Researcher: The target is a VOC domain-containing protein from Sphingomonadaceae: MARYGALLGLSNWKRMDTDYVGRYRDSQGRIANRNAFAPWGAIHLEMIEPGVGDGNAKEWLRTRGEGIFHVGVATDDVRDRPLEADVIFEVLSQRQPDGSTAIVHLDTVTALGFFVELTWRPMAQRLDDWVRSAID

The starting binder is a nanobody, numbered sequentially rather than by an antibody scheme: QVQLVESGGGLVQPGGSLRLSCVDSRSISDYDSMNWYRQAPGKERELVAALITGEPPYYADSVKGRFTISRDNAKNTVYLQMRDLKPEDTAVYYCNLREYFDIGNSPWGQGTQVTVSS

Predicted starting complex, target first:
């Protein structure tokens, strides 16, 4: 965390522990991670320490080590996907208004070198607002 | 403001049953997920069961087949039916109701103690 902050010139880190039900490769399970966030120009950086549960972040860390493993894109509807890639991971505990999943990771590593995360825009905006706020 | 009240805990012998309740002043149909957690002394809080909009219920492996999560929208209540209770189920049980747009900061209730002891 501190190494990446110093290297990229980032400060104002916030921590959030997450605990939710996810689906990884069609298997539903509890996911619990420790996370840190910092503003980075027009975007933010999310640092993930995987904990309980199986997911693509834990598998990435085990097989590739530390590094950027996904890039987030806000979308008006997670189901409206311009990429022809399968969903590999879902945050099931968070829903769009019609009851569908609000956060997914697309299986894009072969094509792009990282996973694409699609997040429903109101939720993505709320997270970014929190990251940039003075309130912890 | 949201106020969550857990109830239904108590002292029970191994093999016994309890039904926990979680009541919220708002309609529970407004939530993305409705969760039961537990925390034993000296341990981290763990997710036990969840109702998730649009998905099958989740249960931790240690409680599958013994615990059932359900809801009654008319009573604004989420239940955790616990059967075949074991000493390792001893914990304070908390409900957590996750709203739309929730980034993981929903409030916790005070919890209800379940003690399984001979």
């Amino acid at each position: 965390m501190a190494r990446y902050g110093a290297l990229l010139g980032l400060s104002n880190w916030k921590r959030m522990d997450t605990d939710y039900v996810g689906r990884y490769r069609d298997s539903q399970g509890r996911i619990a991670n420790r996370n840190a966030f910092a503003p980075w120009g027009a975007i933010h950086l999310e640092m993930i320490e995987p904990g309980v549960g199986d997911g693509n972040a834990k598998e990435w860390l085990r097989t590739r080590g530390e590094g950027i493993f996904h890039v987030g894109v806000a979308t008006d509807d997670v189901r409206d996907r311009p990429l022809e890639a399968d969903v590999i991971f879902e945050v099931l505990s968070q829903r769009q208004p019609d009851g569908s999943t609000a956060i997914v990771h697309l299986d894009t590593v072969t094509a792009l070198g990282f996973f694409v995360e699609l997040t429903w825009r109101p939720m993505a905006q709320r997270l970014d607002d929190w990251v940039r706020s003075a309130i912890d | 403001q949201v106020q969550l009240v857990e109830s239904g805990g108590g002292l029970v012998q191994p093999g016994g049953s309890l039904r926990l309740s979680c009541v919220d002043s708002r309609s529970i149909s407004d939530y993305d997920s409705m969760n039961w957690y537990r925390q034993a002394p000296g341990k981290e809080r763990e997710l036990v069961a969840a109702l998730i909009t649009g998905e099958p219920p989740y249960y931790a492996d240690s409680v599958k087949g013994r615990f059932t999560i359900s809801r009654d929208n008319a009573k604004n209540t989420v239940y955790l039916q616990m059967r075949d209770l074991k000493p390792e189920d001893t914990a304070v049980y908390y409900c957590n109701l996750r709203e739309y747009f929730d980034i993981g900061n929903s409030p916790w209730g005070q919890g209800t103690q379940v003690t399984v002891s001979s």

How does it sit?

Modeller: All structures and outcomes here are computed, not measured. CDR1 meets the target's Ser93 to Arg95 loop, CDR2 reaches target Val21, Arg23, Gln28 and Arg95, and CDR3 lies against the helix bearing target Arg126 and Trp130. Each variant is compared with the parent sequence, the best so far.

Researcher: What does Tyr58Pro do in CDR2? The tyrosine rests against target Val21, Gln28 and Gly29.

Modeller: The modelled interaction gets much weaker, with no reliable placement of the binder. Proline removes the aromatic surface and may distort the backbone.

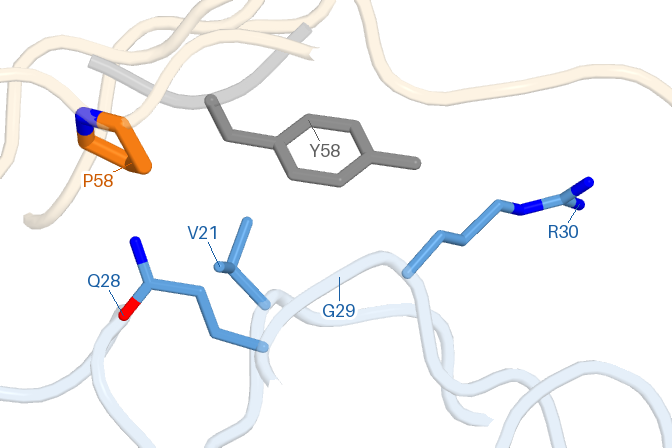
Tyr58Pro beside target Val21, Gln28, Gly29 and Arg30, with the old side chain gray, the new one orange and the target blue. Throughout, dashed lines are the polar contacts of just the one model drawn; the text follows the consensus of the predictions, so the two can differ.

Researcher: And Thr53Val with Phe101Tyr? In CDR2, Thr53's backbone hydrogen-bonds to target Arg95. In CDR3, Phe101 contacts target Trp120, Pro122 and Arg126.

Modeller: This variant is predicted to bind better and becomes the parent sequence. Val53 keeps the backbone bond, Tyr101 concentrates on Arg126, and binder Ser33 and Tyr37 gain hydrogen bonds to the target backbone. Neither mutation can be credited alone.

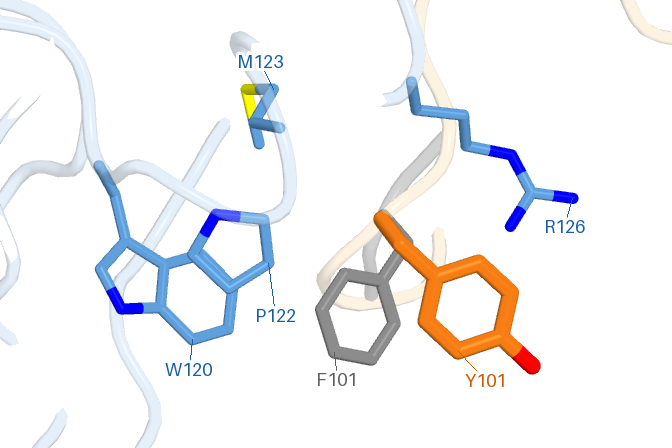
Phe101Tyr with target Trp120, Pro122, Met123 and Arg126.

Researcher: What about Asp102Val in CDR3, where the backbone hydrogen-bonds to target Gln94?

Modeller: Computed binding goes down. Valine keeps that bond, but binder Arg98 loses its bond to Gln94 and Tyr101 its bond to target Arg126, suggesting that the loop shifts.

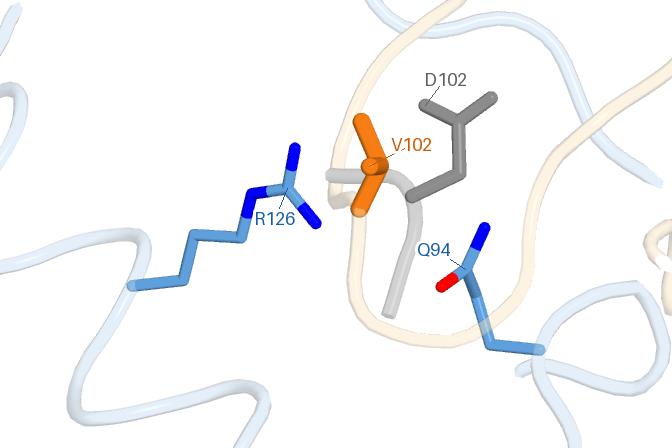
Asp102Val with target Gln94 and Arg126.

Researcher: Nearby, Tyr100 leans on target Pro97. How does Tyr100Trp fare?

Modeller: The modelled interface improves, and the mutation is carried forward. Trp100 reaches target Trp120, Pro122 and Met123, while its backbone bonds to target Gln94. The larger ring probably covers this hydrophobic patch more fully.

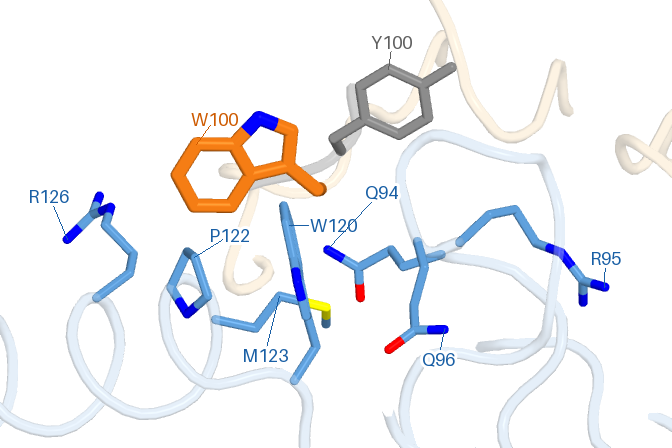
Tyr100Trp near target Gln94, Trp120, Pro122 and Met123.

Researcher: With Trp100 present, what does Asp102Val do? The aspartate's backbone still bonds to target Gln94.

Modeller: It underperforms in silico. Val102 trades that bond for contact with target Met16, and binder Trp100 leaves target Trp120. The new contact apparently fails to offset the rearrangement.

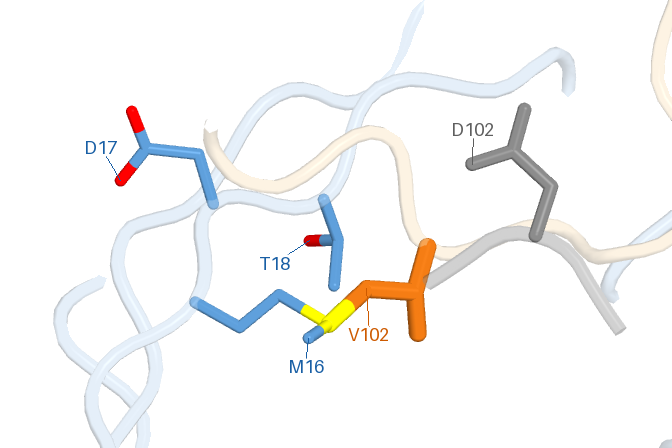
Asp102Val near target Met16, Asp17 and Thr18, with the old binder laid onto the new pose.

Researcher: Consider Glu55Ser, Tyr101Leu, Ile103Leu and Gly104Pro together. Glu55, in CDR2, forms salt bridges with target Arg23 and Arg95. Tyr101 holds target Arg126, Ile103 contacts target Met16, Arg126 and Trp130, and Gly104 grazes Met16.

Modeller: The variant is predicted to bind far worse and has no dependable pose. Lost charge pairing or a stiffened CDR3 could be responsible, but the effects cannot be separated.

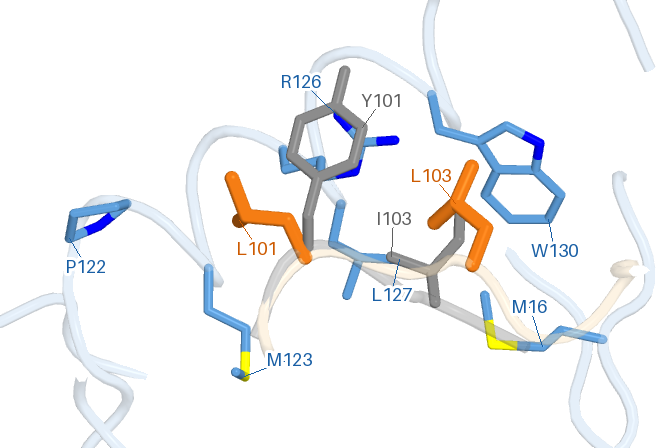
Tyr101Leu and Ile103Leu near target Met16, Arg126, Leu127 and Trp130.

Researcher: How about Ser29Phe, Glu99Thr, Asp102Val and Ser106Gly? Ser29 in CDR1 and Ser106 in CDR3 make no lasting target contact, while the backbones of Glu99 and Asp102 bond to target Gln94.

Modeller: The modelled interaction gets stronger, and all four enter the parent sequence. Both backbone bonds remain, and positions 29 and 106 still make no lasting contact. Binder Asn105 now meets target Thr18 and bonds to target Asp19's backbone, although Glu55 loses its bridge to target Arg95. CDR3 may settle differently. Since Asp102Val alone is unfavorable in earlier backgrounds, its effect may depend on its neighbors.

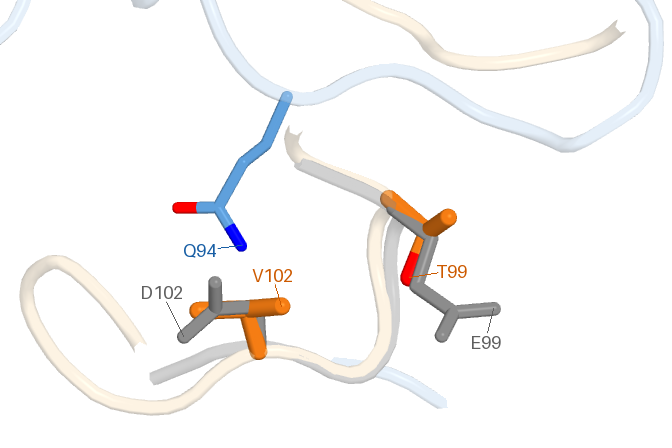
Asp102Val and Glu99Thr beside target Gln94.

Researcher: What happens with Asp32Gln, Ala50Met, Tyr58Gln and Trp100Tyr? Asp32, in CDR1, contacts target Gln94 and bonds to target Arg95's backbone. Ala50, in CDR2, brushes target Val21. Tyr58 covers target Val21, Gly29 and Arg30, and Trp100 the patch around target Trp120.

Modeller: The modelled interface deteriorates sharply, leaving the binder's position uncertain. Changing several anchors at once plausibly removes too much support.

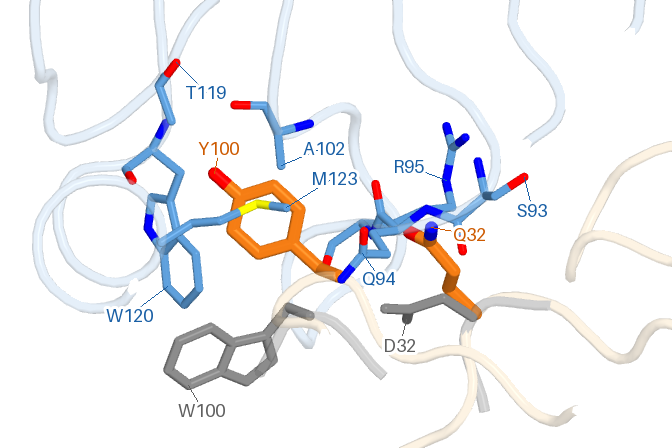
Trp100Tyr and Asp32Gln near target Gln94, Arg95, Trp120 and Met123, with the variant laid onto the earlier design's pose.

Researcher: And Pro57Thr, Trp100Leu, Tyr101Asn and Ile103Phe? Pro57, in CDR2, skims target Gln28. The others lie along the target helix, Trp100 at Pro122 and Met123, Tyr101 at Arg126, and Ile103 reaching Leu127 and Trp130.

Modeller: Computed binding drops. Thr57 and Phe103 keep the same partners, but Leu100 loses target Pro97, Pro122 and Met123, and Asn101 leaves Arg126 for target Gln94. Losing the rings at 100 and 101 is a likely cause, though not isolated.

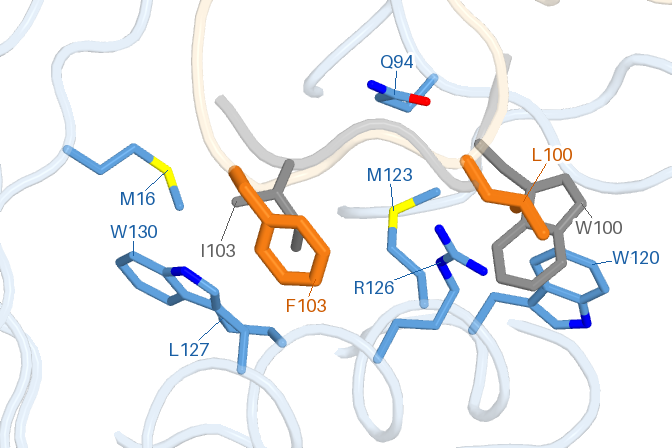
Trp100Leu and Ile103Phe near target Met16, Trp120, Arg126 and Trp130.

Researcher: What of Ser33Arg with Tyr101Phe? Ser33, in CDR1, bonds to target Ser93's backbone, and Tyr101 lies against target Arg126.

Modeller: This pair underperforms badly in silico, with no trustworthy pose. The starting design accommodates Phe101, so I suspect the bulky arginine crowds the target loop, though that is an inference.

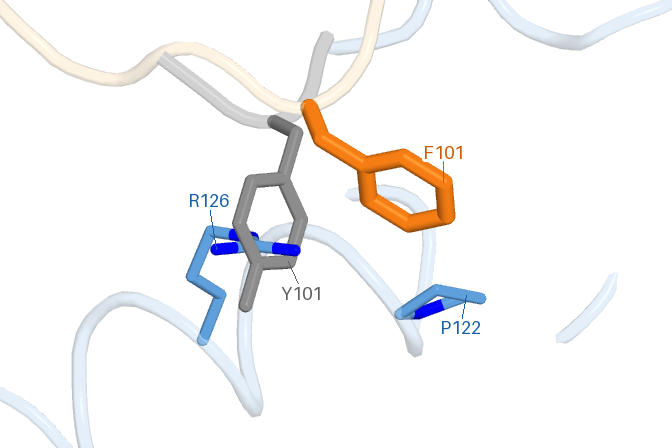
Tyr101Phe beside target Pro122 and Arg126.

Researcher: Does Pro57Glu matter, given the proline's faint contact with target Gln28?

Modeller: Computed binding is essentially unchanged, so the parent sequence stays. Glutamate is just as peripheral, and its charge finds no partner.

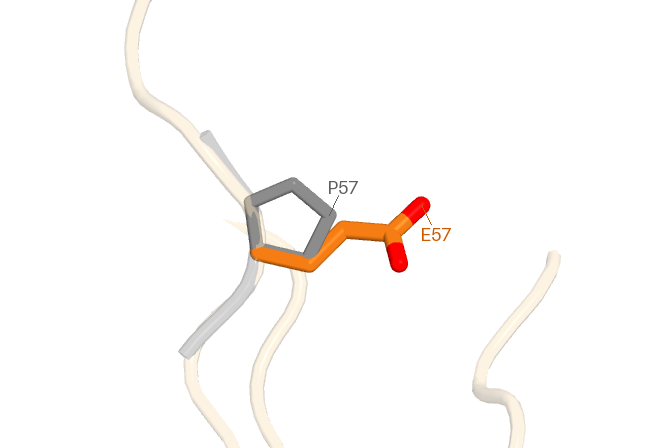
Pro57Glu, with no target residue close enough to be drawn.

Researcher: What about Asp32Gln with Arg98Asn? Asp32 bonds to target Arg95's backbone. Arg98, in CDR3, bonds to target Asp19's backbone and contacts target Gln94.

Modeller: The modelled interaction weakens. Both bonds disappear, as do those from binder Thr99 and Trp100 to Gln94. Gln32 still touches Arg95, but asparagine seems too short to link Asp19 with the target loop.

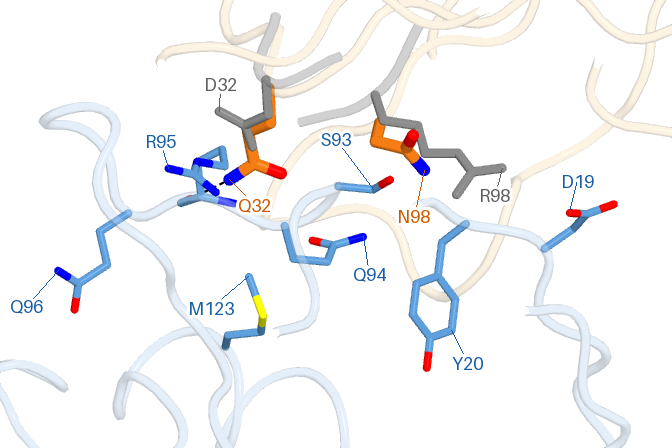
Asp32Gln and Arg98Asn near target Asp19, Ser93, Gln94 and Arg95.

Researcher: And Tyr58Val, replacing the ring over target Val21, Gly29 and Arg30?

Modeller: It is predicted to bind worse. Valine touches target Val21 and Gln28 but misses Gly29 and Arg30. Together with the proline result, this suggests the site needs a broad side chain.

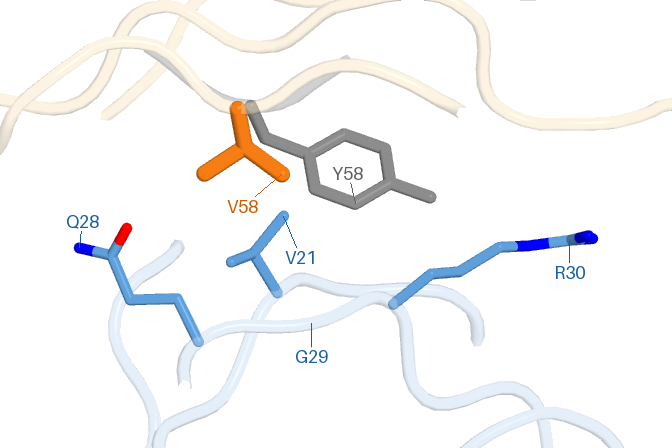
Tyr58Val with target Val21, Gln28, Gly29 and Arg30.

Researcher: How do Val53Ile and Pro56Leu fare in CDR2? Val53 rests on target Arg95, and Pro56's backbone bonds to target Gln28.

Modeller: The variant performs about equally in silico and is not adopted. Ile53 only grazes target Arg95 and Gly99, while Leu56 keeps the backbone bond. The extra bulk appears to add little.

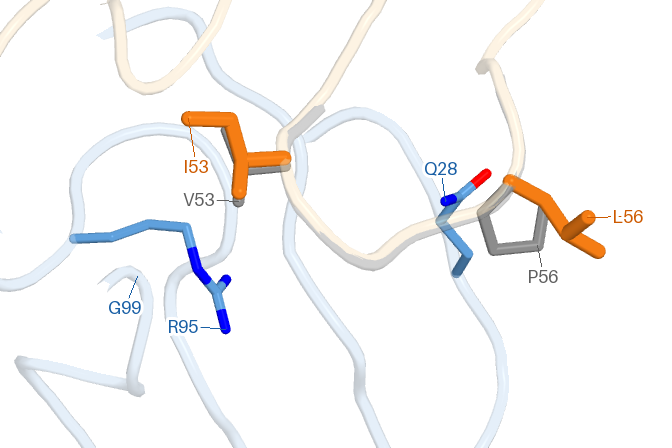
Val53Ile and Pro56Leu near target Gln28, Arg95 and Gly99.

Researcher: What does Asp32Glu do with Gly104Leu? Asp32 sits against target Gln94 and Arg95, and Gly104 lightly touches target Met16 through Thr18, plus Gln94.

Modeller: Computed binding falls steeply. Glu32 keeps the charge but loses the bond to Arg95's backbone, and Leu104 makes no stable contact. Binder Ser33 and Tyr37 also lose hydrogen bonds. Either larger side chain could disturb a close fit.

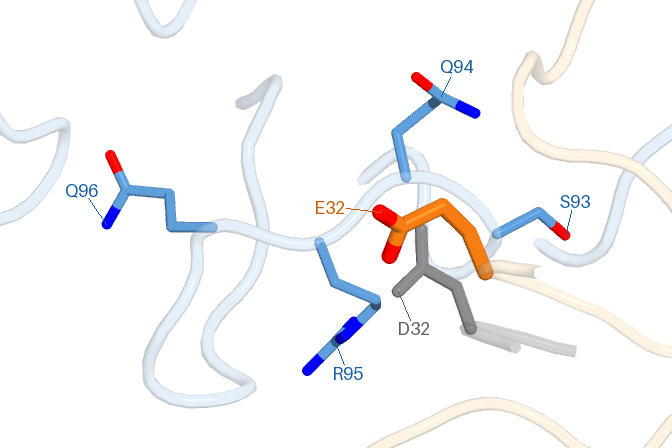
Asp32Glu beside target Ser93, Gln94, Arg95 and Gln96.

Researcher: And Pro56Ser, where the backbone bonds to target Gln28?

Modeller: The modelled interface holds about level, and the parent sequence stands. Serine preserves the bond, as leucine does, so the side chain seems unimportant.

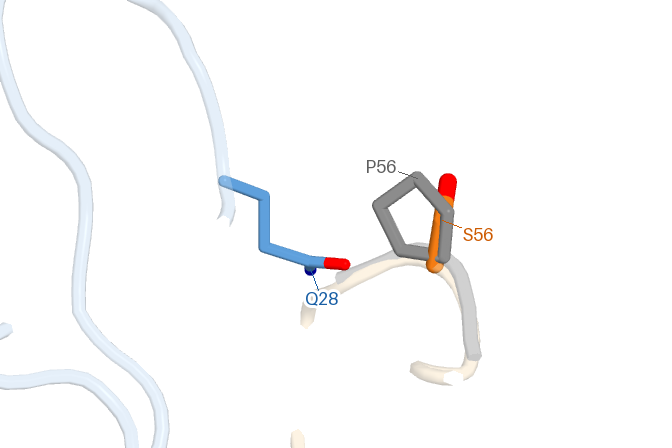
Pro56Ser beside target Gln28.

Researcher: What about Ala50Gly, Arg98Asn, Val102Pro and Gly104Glu? Ala50 brushes target Val21, Arg98 links target Asp19 and Gln94, Val102's backbone bonds to Gln94, and Gly104 skirts target Met16 through Thr18.

Modeller: The modelled interaction gets far weaker. Gly50 loses contact, Asn98 bonds to target Ser93 instead, and Glu104 meets Met16. Pro102 touches target Met16, Leu127 and Trp130, but lacks an amide hydrogen and loses the Gln94 bond, as does binder Trp100. Disruption around Gln94 probably contributes, though no single mutation can be blamed.

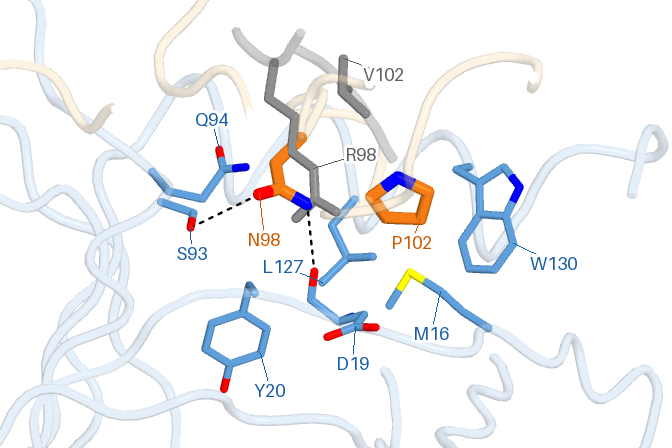
Arg98Asn and Val102Pro near target Met16, Asp19, Ser93, Gln94 and Trp130.

Researcher: Which design is best overall?

Modeller: The one carrying Ser29Phe, Thr53Val, Glu99Thr, Tyr100Trp, Phe101Tyr, Asp102Val and Ser106Gly. It has a confidently modelled interface and is predicted to bind far better than the start: QVQLVESGGGLVQPGGSLRLSCVDSRSIFDYDSMNWYRQAPGKERELVAALIVGEPPYYADSVKGRFTISRDNAKNTVYLQMRDLKPEDTAVYYCNLRTWYVIGNGPWGQGTQVTVSS

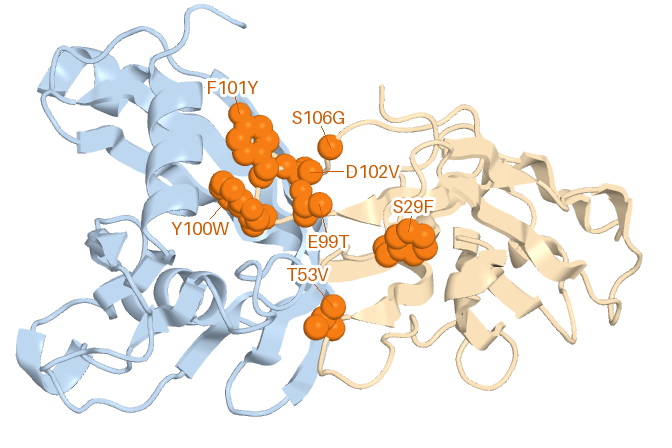
The final complex, with the target pale blue, the binder pale orange and side chains that differ from the start as orange spheres.

Researcher: What does this target want from a binder?

Modeller: The predictions favor aromatic cover at two sites: binder Trp100 on the target's Trp120, Pro122 and Met123, and binder Tyr58 across target Val21, Gly29 and Arg30. Single mutations support both.

With less direct evidence, they favor Tyr101 against target Arg126, a hydrophobic residue at 103 near target Trp130, and acidic Glu55 opposite target Arg23. Short, polar Asp32 and Ser33 suit the target loop's backbone, long Arg98 reaches target Asp19, and the binder backbone at 99, 100 and 102 bonds to target Gln94.

Binder positions 56 and 57 tolerate the changes tried. The predictions argue against shrinking 58 or 100 and, from combined mutations only, against shortening 98, enlarging 32, 33 or 104, or putting proline at 102 or 104.